# Designing a nanobody against a bacterial helix-turn-helix transcriptional regulator

The target is a bacterial helix-turn-helix transcriptional regulator: MEKMNKEIREYDKDVQFEIGQRIQKMRLKNNMKSIELAVELGITKNQMSRIENGRANCTIPQLFIMSQIFDCSSDYLMFGRKDKQENTLSLAQREAILKLLERCI

The starting nanobody, numbered sequentially rather than by an antibody scheme, is: EVQLVESGGGLVKPGGSLRLSCAASGFTLSDYRNFWFRQAPGKEREFVSAILPSGKTFYADSVKGRFTISRDNAKNSLYLQMNSLRAEDTAVYYCVTDLLPSGGMKRYWGQGTLVTVSS

This is the structural model for those sequences.
Amino acid sequence: MEKMNKEIREYDKDVQFEIGQRIQKMRLKNNMKSIELAVELGITKNQMSRIENGRANCTIPQLFIMSQIFDCSSDYLMFGRKDKQENTLSLAQREAILKLLERCI
Amino acid sequence: EVQLVESGGGLVKPGGSLRLSCAASGFTLSDYRNFWFRQAPGKEREFVSAILPSGKTFYADSVKGRFTISRDNAKNSLYLQMNSLRAEDTAVYYCVTDLLPSGGMKRYWGQGTLVTVSS
């Protein structure tokens, strides 16, 4: 059995653009105008536009905030990886979801 | 119970001023992001201004230089000073706070206060 060669993907403008597009997708899914997300992140509307259009990086703190606002995995925003589907949740994932649900009142 | 109660709306002539207030209860206002939104008849709600826990402020381009957001932490209250009012500022103004209890952001809205700018 041969594993595919593991190759570290370079962080380039295509990666930056893809991240920005996933951020924009989640913002629109949450019915947020660009300025509203910019406020949540503590940045200007122009910087928000640059992030979404792949002309600037978001920071780790901004990713942390967006994952909470959008209620999505940072892996989705960063890599486009969807979480394991509901039918294959791990024990750790179930515990994390339950903790998140306990905060929803 | 989280509550946001706006006051201070009314009828004002173009060029006039009004100060809107929002009393918050059930949470500490300064721990969260606080907003003013407005909705004119037949239009979507739009962002007006925001203040962060840090005190950093944001304004829509249409109100920058005329409106000032502020917060009084001792009174747990949010304010919007509106100067040089124009007819297009006529709207119901809402106090809004975004909380992150769990399972994502939850946005809380006040009942709104009507501002009418008319000669």

All structures and binding outcomes here are computed predictions, not measurements.

## 1. What does M to Y at position 105, in the binder's CDR3, do?

Predicted binding is greatly reduced. Binder M105 rests against target I69, a natural hydrophobic pairing, whereas the variant cannot be placed reliably on the target. In these surroundings, a rigid ring may be harder to accommodate than flexible methionine. The starting sequence remains the working design.

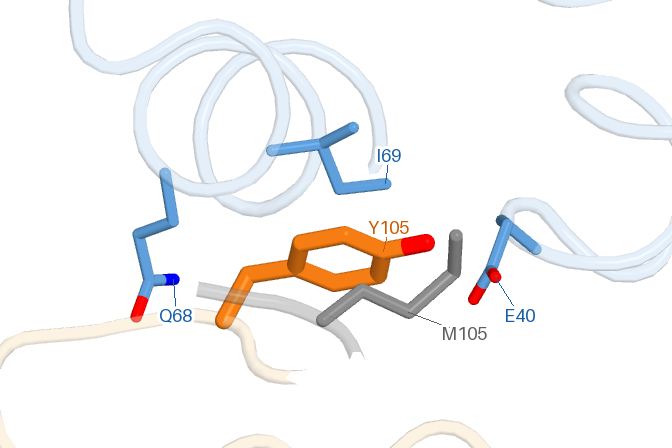
M to Y at position 105, with the old side chain gray, the new one orange, and target E40, Q68 and I69 blue. The close-ups each come from a single predicted structure, whose polar contacts are dashed; the text follows the consensus of the predictions, so the two can differ.

## 2. How does D to K at position 98, in CDR3, fare?

The substitution is computed to be unfavorable. Binder D98 lies against target E40, putting two negative charges close together. Lysine might seem a remedy, but it yields no dependable binding arrangement. Its length, or its charge alongside binder R33, which already pairs with E40, may be the obstacle.

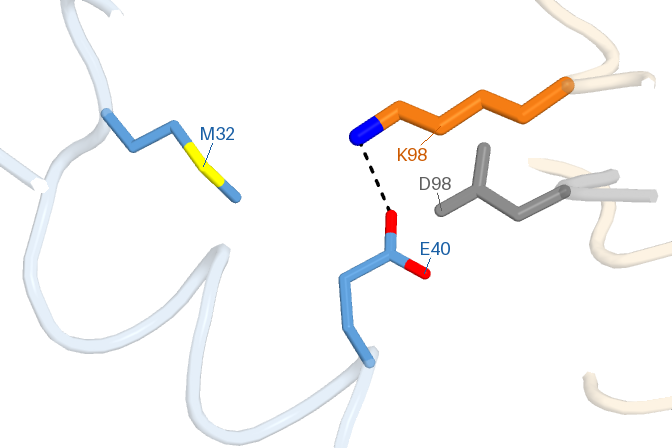
D to K at position 98, with target M32 and E40.

## 3. What comes of R to F at position 33 (CDR1) with L to F at position 52 (CDR2)?

Predicted binding falls sharply. Binder R33 lies along target E40, forming a salt bridge and a hydrogen bond to its backbone, while binder L52 touches target V39. Phenylalanine can supply neither polar interaction, and the variant's placement is uncertain. The effects of the two substitutions cannot be separated.

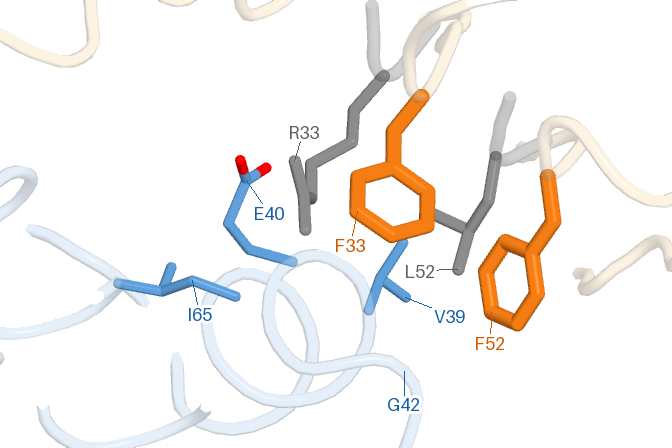
R to F at position 33 and L to F at position 52, with target V39, E40, G42 and I65.

## 4. What about L to F at position 100, in CDR3?

This is computed to be strongly unfavorable. Binder L100 nestles against Q68 and I69 on a target helix. Phenylalanine is also hydrophobic, yet no trustworthy complex emerges, which suggests that size or shape matters here.

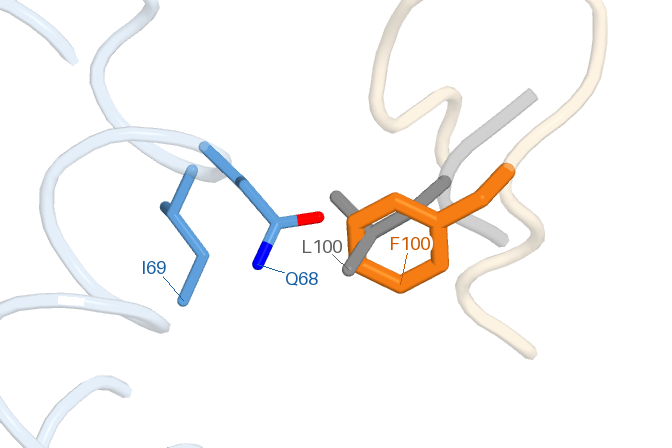
L to F at position 100, overlaid on the working design's pose, with target Q68 and I69.

## 5. What happens with P to E at position 101 and S to V at position 102, both in CDR3?

The pair greatly reduces predicted binding. Neither original residue touches the target consistently, and the variant has no clear docking position, so contacts do not explain the result. Removing proline's constraint or adding a branched valine might reshape the loop.

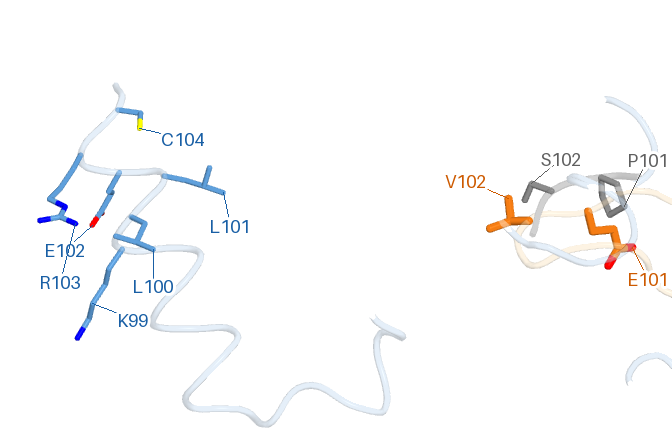
P to E at position 101 and S to V at position 102, with target residues K99 through C104.

## 6. What is the effect of R to K at position 33, in CDR1?

Predicted binding is reduced. Lysine keeps the positive charge that binder R33 offers target E40, but the complex becomes uncertain. Charge alone seems insufficient: arginine's reach and broad guanidinium group may let it engage both the side chain and the backbone of E40.

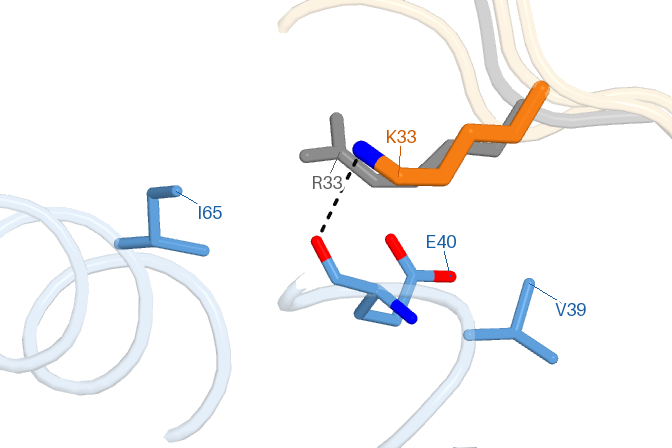
R to K at position 33, with target V39, E40 and I65.

## 7. How does the design respond to G to S at position 103, in CDR3?

There is a large drop in predicted binding. Binder G103 only grazes target D71, and the serine variant cannot be positioned with confidence. So faint a contact explains little; the loop may need a backbone shape that glycine adopts more easily.

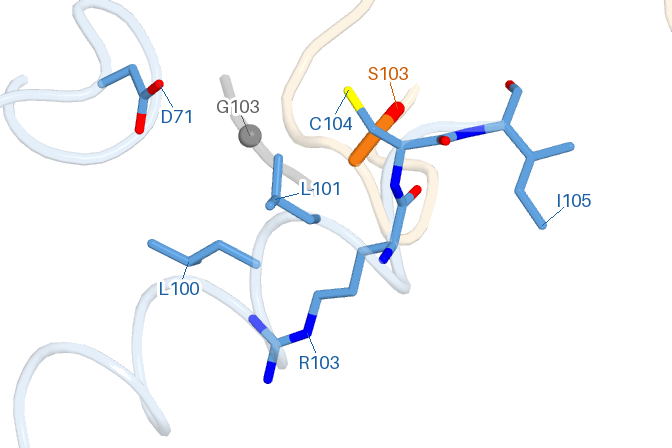
G to S at position 103, overlaid on the working design's pose, with target residues including D71, L100 and R103.

## 8. What do L to M at position 52 (CDR2) and M to N at position 105 (CDR3) do together?

They are computed to be highly unfavorable. Binder L52 and M105 meet target V39 and I69 respectively, while the variant gives no reliable contacts to compare. Short, polar asparagine may be a poor partner for I69, though either substitution could be responsible.

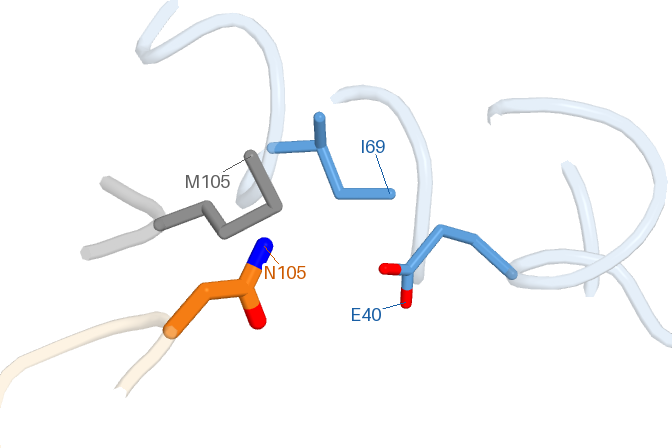
M to N at position 105, with target E40 and I69.

## 9. What follows from R to E at position 33, in CDR1?

Predicted binding is much reduced. The binder arginine that pairs with target E40 becomes an acid, and no convincing complex remains. Repulsion probably replaces attraction, consistent with a larger penalty than lysine incurs. The working design is still the starting sequence.

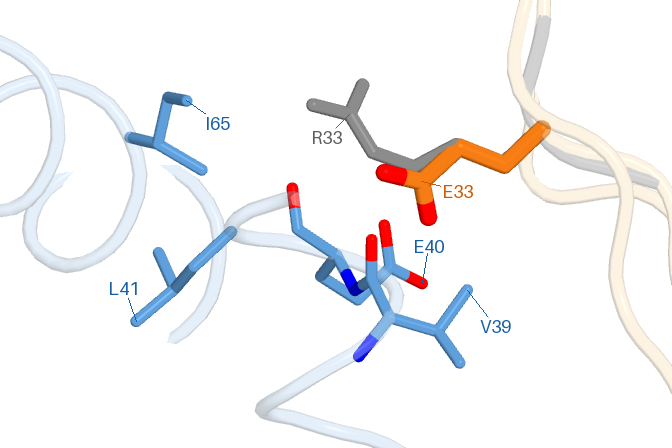
R to E at position 33, overlaid on the working design's pose, with target V39, E40, L41 and I65.

## 10. How do L to I at position 52 and F to Y at position 58, both in CDR2, fare?

Predicted binding is improved, and both substitutions enter the working design. Binder I52 touches target V39, as leucine does. Binder F58 lies against target V39, G42 and I43; Y58 covers A38, V39 and I43 and adds a hydrogen bond to the I43 backbone. Loops often leave backbone groups free for a hydroxyl, so that bond may help, although neither substitution is tested alone.

Elsewhere, binder F47 gains contact with target E36, and binder R107 forms a salt bridge with target E40. Binder E44 loses its salt bridge to target K33, and binder L100 leaves target I69.

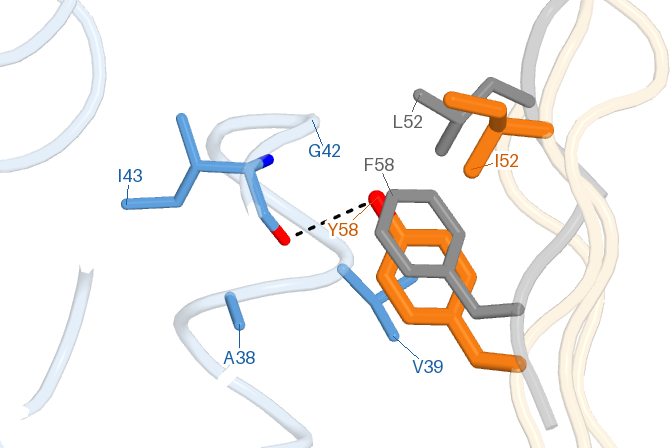
L to I at position 52 and F to Y at position 58, with target A38, V39, G42 and I43.

## 11. What does I to W at position 52, in CDR2, do?

It greatly reduces predicted binding, so isoleucine stays. Binder I52 sits against target V39, but with tryptophan the binder has no well-defined placement. Several binder side chains already surround V39, probably leaving too little room for a double ring.

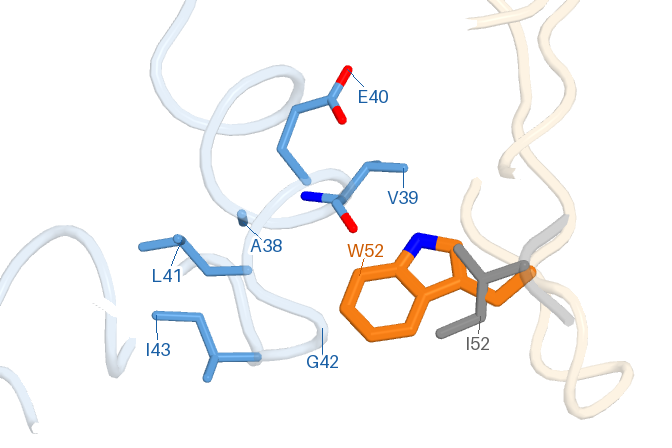
I to W at position 52, overlaid on the working design's pose, with target residues A38 through I43.

## 12. What about D to S at position 98, in CDR3?

This is computed to be favorable and joins the working design. Where binder D98 presses a like charge against target E40, S98 makes a hydrogen bond to it. Given the result with lysine, a small, neutral donor appears to be what suits this spot. Binder F35 and M105 also gain contact with E40, while a salt bridge from binder R45 to target E36 is lost.

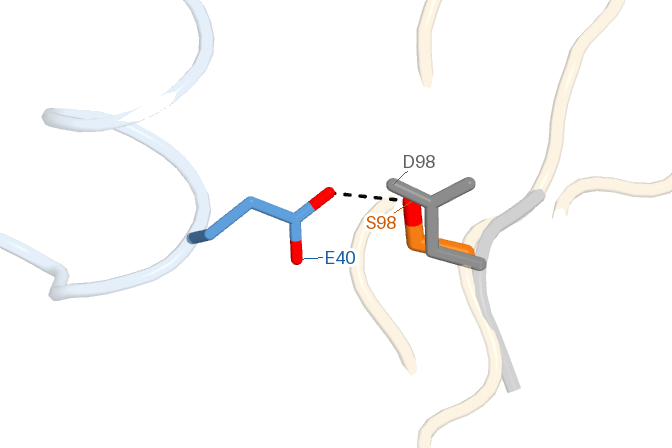
D to S at position 98, with target E40 and the earlier binder overlaid on the new pose.

## 13. What is the effect of G to R at position 104, in CDR3?

Predicted binding is essentially unchanged, and glycine is kept. Binder G104 just brushes target Q68, whereas R104 reaches target D71 and forms a salt bridge. The cost of ordering and desolvating a long, charged side chain may cancel that gain.

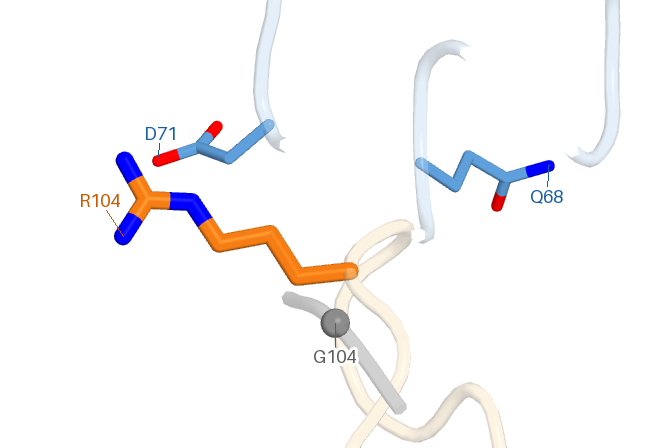
G to R at position 104, with target Q68 and D71.

## 14. What comes of I to L at position 52 (CDR2) with K to R at position 106 (CDR3)?

The pair is computed to be about neutral and is not carried forward. Either residue at binder position 52 meets target V39. Binder K106 has no consistent partner, while R106 leans on target R94 and L98.

Binder K56 gains a hydrogen bond to the target G42 backbone, and the binder M105 backbone bonds to target R94 and the I69 backbone. Binder F47 loses contact with target E36. Extra contacts evidently need not strengthen predicted binding.

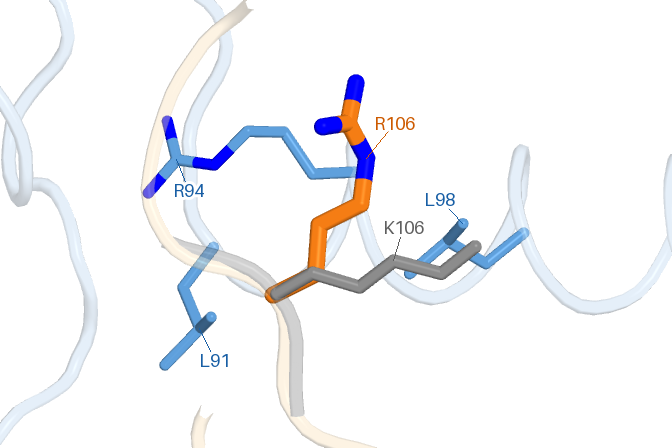
K to R at position 106, with target L91, R94 and L98 and the earlier binder overlaid on the new pose.

## 15. What happens with Y to F at position 58 (CDR2) and K to R at position 106 (CDR3)?

Predicted binding stays about the same, and the working design stands. Binder F58 touches target V39 and G42, giving up tyrosine's contacts with A38 and I43, including the backbone hydrogen bond. Binder R106 meets target L98, and binder K56 bonds to the target G42 backbone. These gains may offset the loss, or the hydroxyl may contribute little.

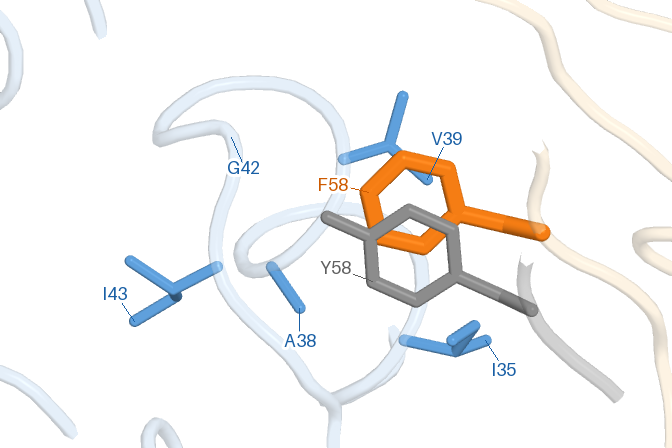
Y to F at position 58, with target I35, A38, V39, G42 and I43.

## 16. How does M to Y at position 105, in CDR3, fare in the current working design?

Predicted binding is improved, and the substitution is kept. Binder M105 touches target M32, E40 and I69. Y105 retains the latter two and adds a hydrogen bond to E40, while binder R107 loses its salt bridge to that residue.

The same substitution is computed to be strongly unfavorable in variant 1, so its effect depends on the changes at positions 52, 58 or 98. Serine at 98 plausibly makes room for another donor beside E40, but no variant isolates that link.

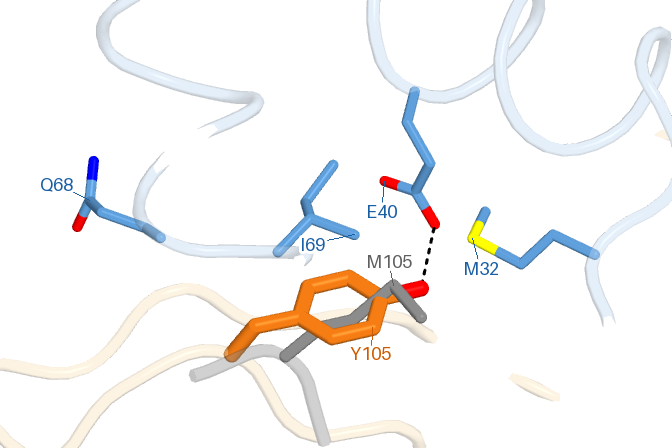
M to Y at position 105, with target M32, E40, Q68 and I69.

## Which design is best overall?

Variant 16 is, with predicted binding greatly improved over the start. It carries L to I at position 52, F to Y at position 58, D to S at position 98 and M to Y at position 105.

Its sequence is: EVQLVESGGGLVKPGGSLRLSCAASGFTLSDYRNFWFRQAPGKEREFVSAIIPSGKTYYADSVKGRFTISRDNAKNSLYLQMNSLRAEDTAVYYCVTSLLPSGGYKRYWGQGTLVTVSS

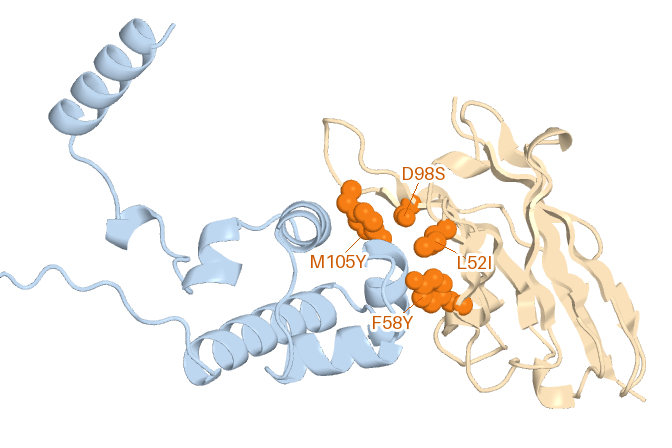
The final complex, with the target pale blue, the binder pale orange and side chains that differ from the start as orange spheres.

## What does this target want from a binder?

The predictions favor a hydrophobic cradle around target V39, built from binder F35, F47, A50, I52 and Y58. Isoleucine or leucine suits position 52, and an aromatic ring suits 58. On the same target helix, E36 meets binder framework residues F37 and F47 and forms a salt bridge with binder R107.

Around target E40, they favor arginine at binder position 33 and a small, neutral donor such as serine at 98. Tyrosine at 105 spans target E40 and I69, but is favored only in the design that already has I52, Y58 and S98.

The predictions argue against replacing binder R33, placing aspartate or lysine at 98, or introducing bulky rings at 52 or 100. They also favor leaving binder P101 through G103 intact, even though that stretch makes little direct contact with the target.